# Mutating a minibinder against a Bacillaceae GNAT acetyltransferase domain

The target, an acetyltransferase (GNAT) domain-containing protein from Bacillaceae: MIVHLDHTDPGTAAKLLKVQIPAYRMEAELIKFDGIPPLHDTVRTIQGSRESFLGHLENERLLGALAYEQTNDHYVLSRLFVGPAYFRQGVASSLLQFFLNHVVRESKPVTVTTGTANLPAISFYEKWGFTKIKEITVEQGISLTMLQTIH

The starting binder, 92 residues long: MSEKKAKIEKVLKEIFGNDKVRIYWKNGRLIVERNDDEISIKITLIFDDKDRAVDSEVEGDFEKLEGDIKQQIKYFLFFRGMKRNLDLESLQ

The target site includes a nonpolar patch (I31, F33, I36, P37, I136, V138, I142, L144) and polar residues such as R50, E69, H74, T111, T113 and E139. The binder meets it mainly through helix 2.

Every structure and binding outcome here comes from computation, not experiment. Each round mutates the best binder so far, called the template, and is compared with it.

## Round 1: K70H+F79L

In helix 2, K70 forms a salt bridge with target E69, and F79 packs against target I31, F33, V138, I142 and L144. Predicted binding under K70H+F79L is impaired, so the template stays. H70 loses the bridge and L79 misses target I31; either could matter.

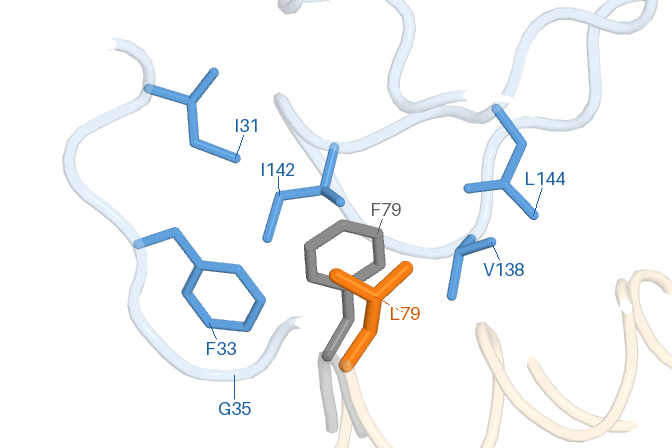
F79L near target I31, F33 and V138, with the old side chain gray, the new one orange and target residues blue. Each close-up shows one of several predicted models, with close polar atoms joined by dashes; the text counts only contacts that most of the models share.

## Round 2: Y75F+R80Y

Also in helix 2, Y75 rests on target I36, P37 and L144, while R80 binds target E139 and the V138 backbone. This variant has lower predicted affinity than the template and is dropped. The binder shifts, bringing F75 against target T113, T114 and L144. Uncharged Y80 cannot keep the salt bridge, a plausible cost.

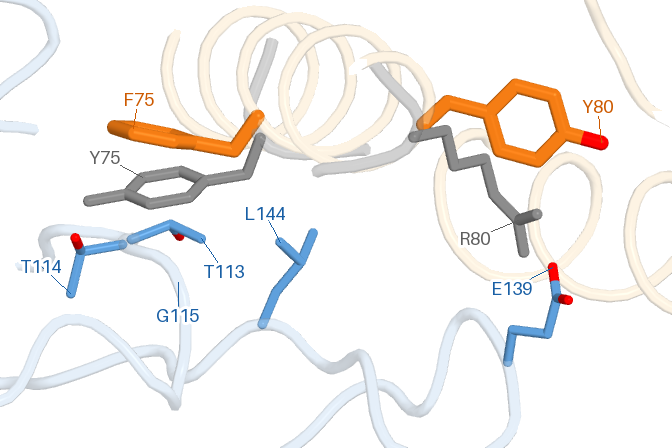
Y75F+R80Y near target T113, E139 and L144, with the old binder laid onto the new pose.

## Round 3: V11A+E66D+F78Y

V11 in helix 1 touches target V138, loop residue E66 hydrogen-bonds to target H74, and F78 in helix 2 lies on target G35, P37 and H40. The bottom line is improved predicted binding, making this the template. Y78 keeps the same partners, while A11 and D66 only graze the target. These contacts leave the gain unexplained.

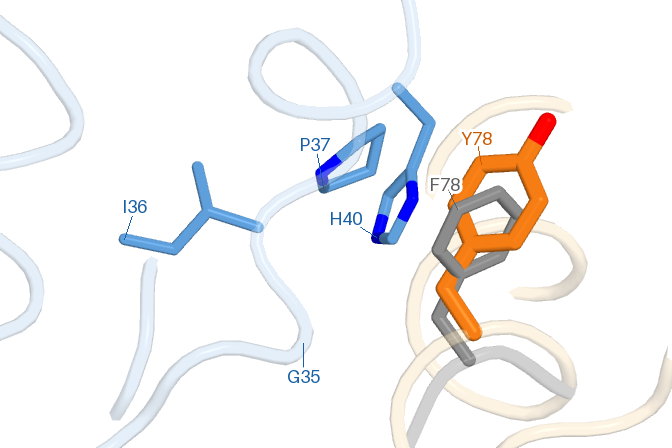
F78Y beside target G35, P37 and H40.

## Round 4: I15V+D66E

I15 in helix 1 packs on target I136, and D66 skims target T71 and H74. The prediction flags a large affinity loss, and the template stands. The complex cannot be modelled reliably. Since the starting binder accommodates E66, suspicion falls on the shorter V15.

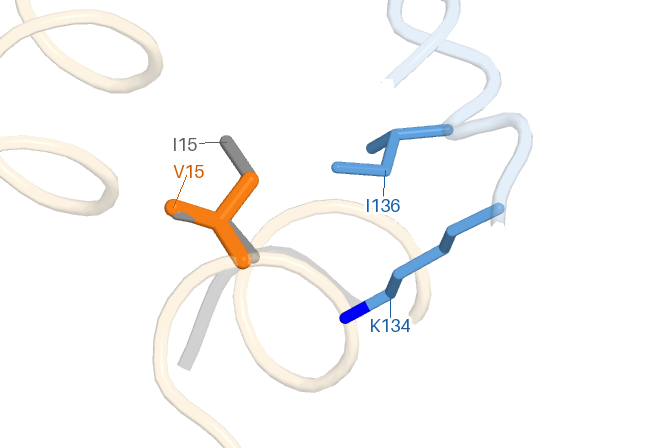
I15V near target K134 and I136.

## Round 5: Y78D+L91I

Y78 covers target G35, P37 and H40; L91, in the tail, has no lasting target contact. The computed verdict is reduced binding, so neither mutation is kept. I91 remains uninvolved, and D78 touches only target P38. A small, charged side chain probably replaces the ring's broad surface poorly.

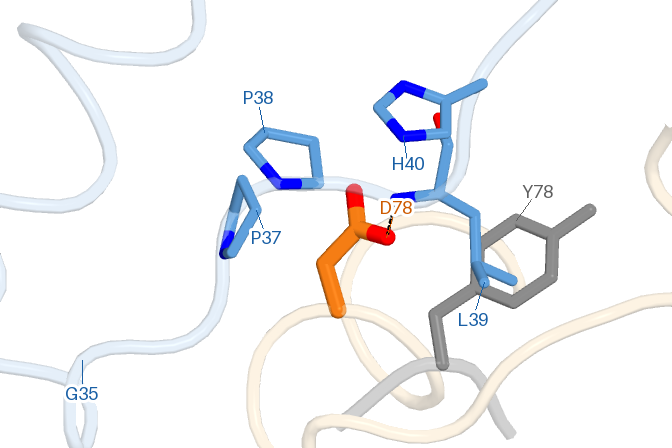
Y78D near target P37, P38 and H40.

## Round 6: Q72S+F79Y

Q72 in helix 2 hydrogen-bonds to target T113 and packs on I136 and L144. F79 now contacts target F33, E139 and I142. Together the mutations sharply lower predicted affinity and are discarded. S72 seems too short to engage glutamine's partners. Y79 keeps its neighbors, though its hydroxyl may fit badly.

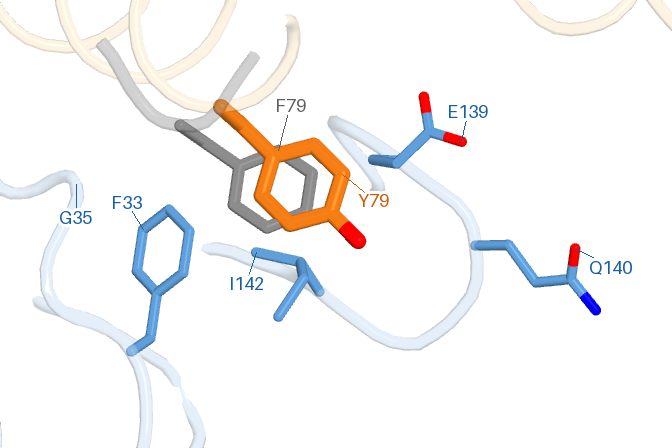
F79Y among target F33, E139 and I142.

## Round 7: D66H+G67N+Q72F

D66 and G67, at the entrance to helix 2, lie loosely near target T71, while Q72 bonds to target T113. Binding is predicted to be severely impaired, leaving the template unchanged. No dependable binding arrangement emerges, so crowding by the larger side chains is only a guess.

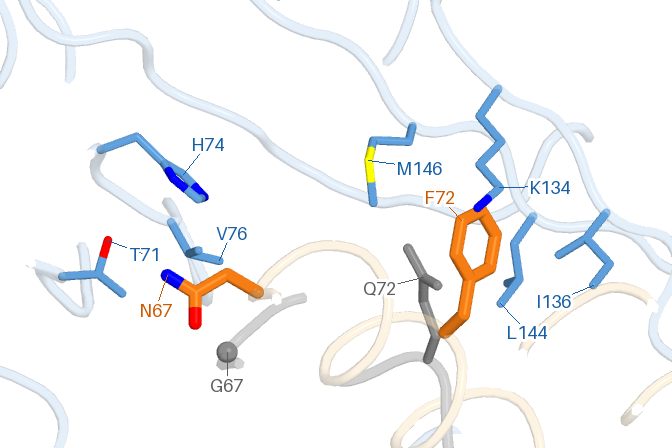
Q72F and G67N near target T71, V76, I136 and L144.

## Round 8: Y75W+F79A

Y75 touches target F33, P37 and L144; one helical turn away, F79 touches target F33, E139 and I142. This variant has higher predicted affinity and becomes the template. W75 keeps tyrosine's partners and adds target I31, I36, G115 and I142, while A79 retains F33 and E139. The larger ring likely fills the nonpolar patch as alanine makes room, although neither mutation is tested alone.

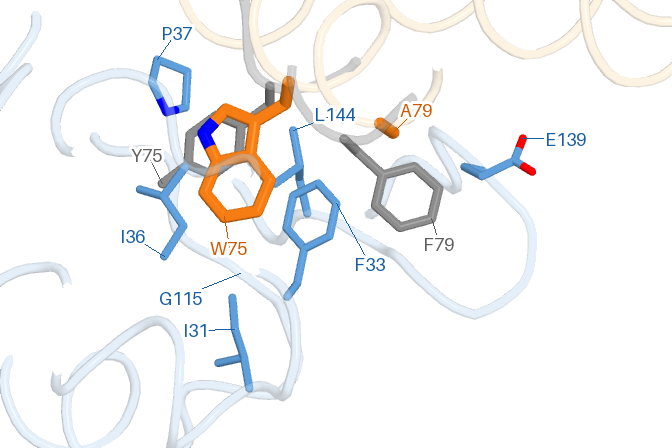
Y75W+F79A among target I31, F33, P37 and L144.

## Round 9: E14R+E63A+F76M

E14 in helix 1 makes a backbone hydrogen bond to target K134 and touches I136. Loop residue E63 meets target R50, and F76 in helix 2 meets target V138. Overall, predicted binding is essentially unaffected, and the template stays. The K134 bond and the R50 and V138 contacts survive, perhaps explaining the tolerance. R14 trades target I136 for a bond to the E135 backbone.

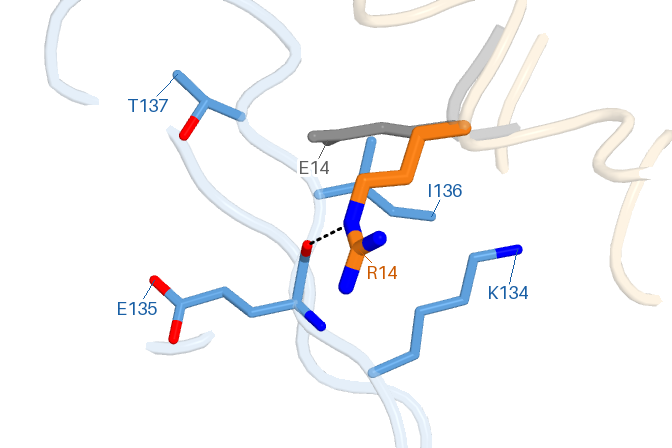
E14R beside target K134, E135 and I136.

## Round 10: K64D+Q72H+A79Y

Loop residue K64 brushes target R50, Q72 bonds to target T113, and A79 touches target F33 and E139. The calculation flags a steep drop in affinity, so all three are rejected. D64 gains a salt bridge to target R50 and H72 keeps the hydrogen bond. However, Y79 contacts target I142 and W75 loses it, suggesting that the rings compete.

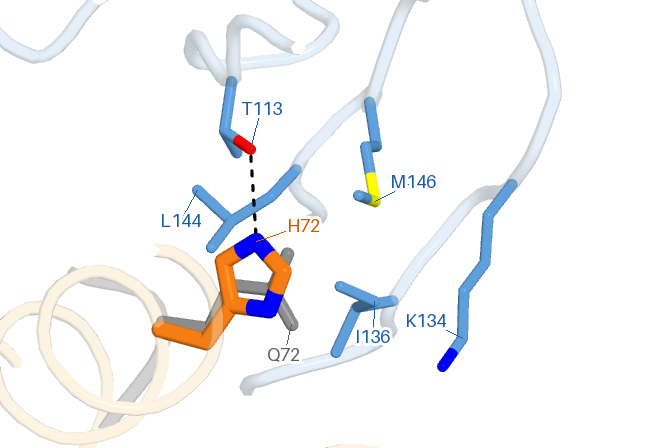
Q72H near target T113, I136 and L144.

## Round 11: K74V+A79Y

Binder K74 in helix 2 leans on target P37, and A79 sits by target F33 and E139. The verdict is greatly reduced predicted binding, and the template holds. V74 still touches target P37, but Y79 again takes target I142 from W75. The repetition supports crowding, though valine may contribute.

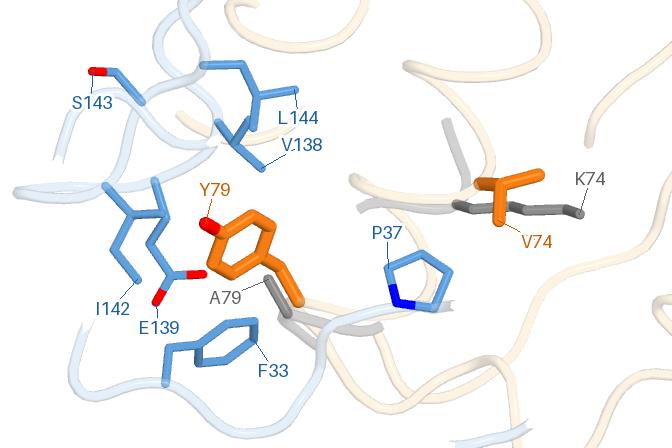
A79Y and K74V near target F33, P37 and I142.

## Round 12: E14I+Q72I+K74H

E14 contacts target K134 and I136, Q72 bonds to target T113, and K74 touches target P37. These mutations lower predicted affinity and are set aside. Residue 74 still meets target P37, but I14 loses target I136. I72 retains packing without the hydrogen bond, and nearby polar contacts rearrange, which may explain the decline.

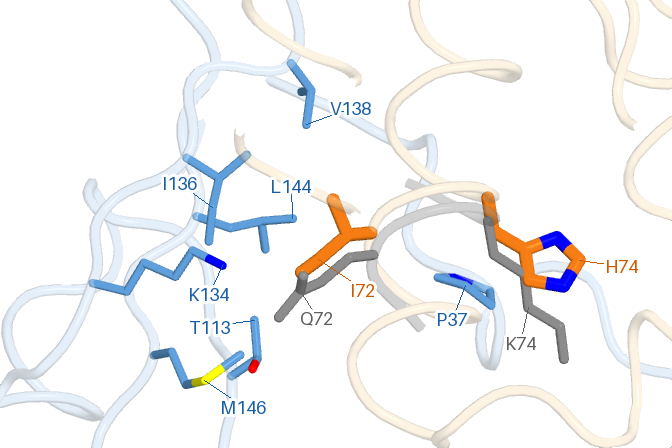
Q72I and K74H near target P37, T113 and I136.

## Round 13: D66E+D68E+K83E

D66 has only marginal contacts. D68 in helix 2 hydrogen-bonds to target H74 and T111 and packs on V76 and M146; K83 in helix 3 touches target H40. Modelled binding is impaired, so the template remains. E68 loses target T111 and M146, hinting that length matters even with charge conserved. E66 and E83 make little or no contact.

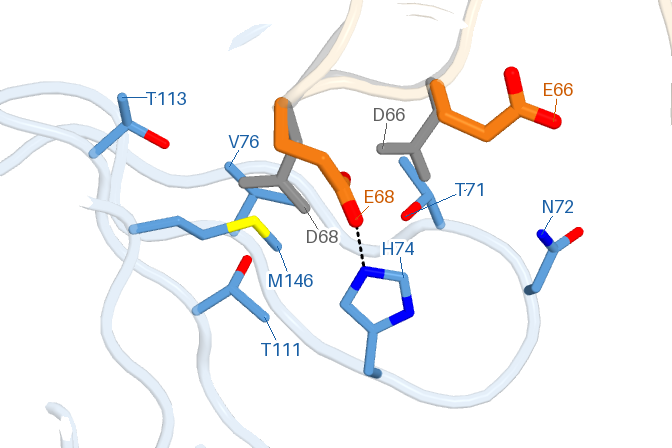
D68E and D66E near target H74, T111 and M146.

## Round 14: E14D+K70R

E14 contacts target K134 and I136, while K70 pairs with target E69. Predicted affinity is higher for this variant, which becomes the template. D14 preserves both contacts. R70 keeps the salt bridge and also packs on target R50. Arginine's broad, flat end may add enough contact to offset the like charges.

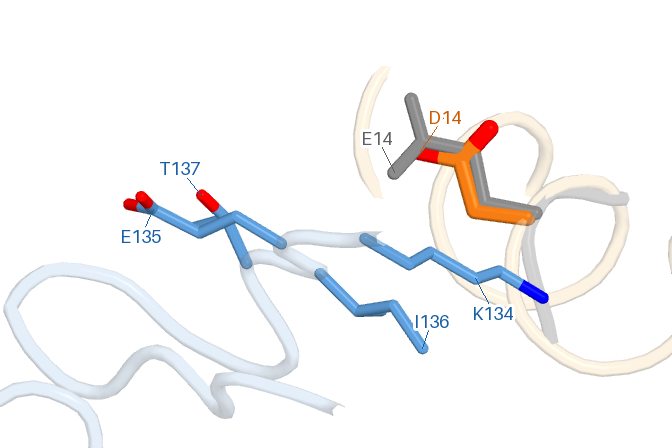
E14D beside target K134 and I136.

## Round 15: W75R+Y78F

W75 spans the target's nonpolar patch, and Y78 covers target G35, P37 and H40. The bottom line is far poorer predicted binding, and both mutations are dropped. F78 keeps its partners, but R75 retains only target P37 and L144. Putting a charge in place of the large ring is the likely cause.

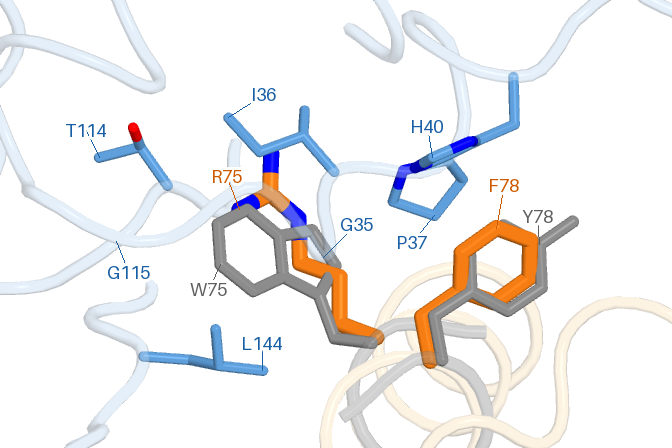
W75R+Y78F near target I36, P37, H40 and L144.

## Round 16: D14E+E63P+R70L

D14 and E63 make backbone hydrogen bonds to target K134 and R50, respectively, and R70 bridges to target E69. A large affinity loss is flagged in the prediction, so the template stays. All three interactions vanish, as does the bond from Q72 to target T113. Earlier templates accommodate E14, making rigid P63 and uncharged L70 the stronger suspects.

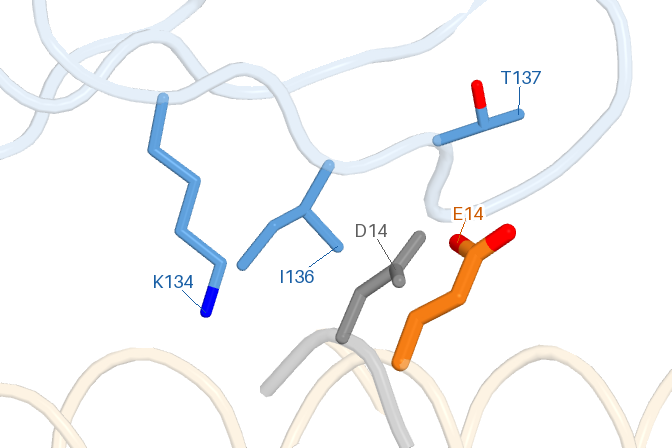
D14E near target K134, I136 and T137.

## Round 17: A11L+Y78L

A11 hardly reaches target I136, T137 and V138, while Y78 lies on target G35, P37 and H40. The computed verdict is reduced binding, and the template is retained. L11 packs on target V138 and L78 keeps tyrosine's partners, but Q72 loses its bond to target T113 and D14 leaves target I136. The bulkier residue 11 may nudge the binder out of place.

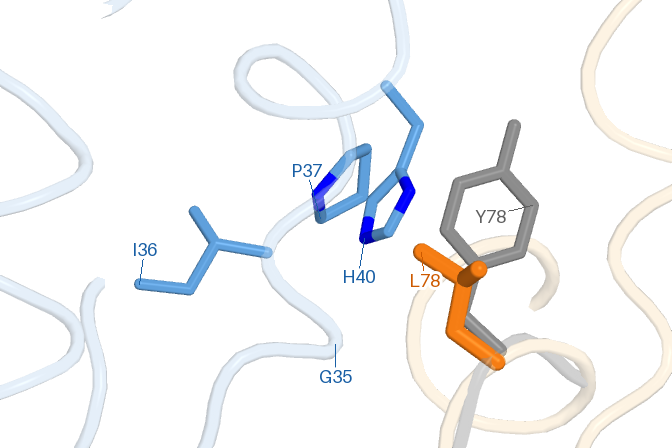
Y78L beside target G35, P37 and H40.

## The resulting binder

The best design, from round 14, carries V11A+E14D+E66D+K70R+Y75W+F78Y+F79A. It is predicted to bind far better than the start, and its interface is modelled with confidence.

Its sequence: MSEKKAKIEKALKDIFGNDKVRIYWKNGRLIVERNDDEISIKITLIFDDKDRAVDSEVEGDFEKLDGDIRQQIKWFLYARGMKRNLDLESLQ

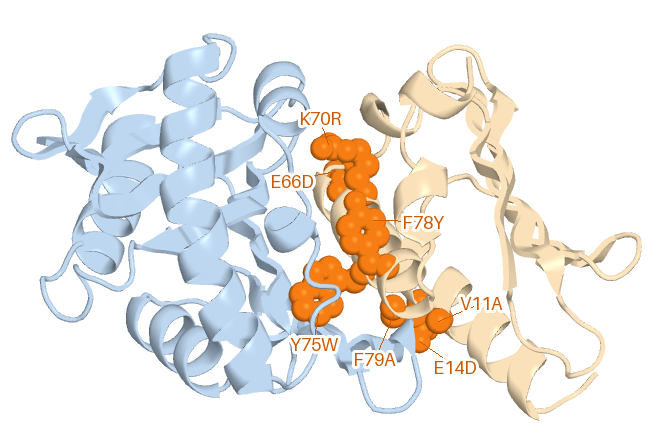
The final complex, with the target pale blue, the binder pale orange and side chains that differ from the start as orange spheres.

## What this target wants

The predictions favor tryptophan at binder position 75, filling the target's nonpolar patch, with a small neighbor at 79. They also favor an aromatic ring at 78 over target G35, P37 and H40, and isoleucine at 15 against target I136.

Around this core, the preferred polar contacts run from binder D68 to target H74 and T111, R70 to E69, Q72 to T113, and R80 to E139. Binder positions 14 and 63 add backbone hydrogen bonds, and 76 accepts phenylalanine or methionine.

The predictions discourage arginine at 75, aspartate at 78, tyrosine at 79, proline at 63, lengthening D68, replacing Q72 and losing the positive charge at 70 or 80. Because every round combines mutations, each single-position preference remains an inference.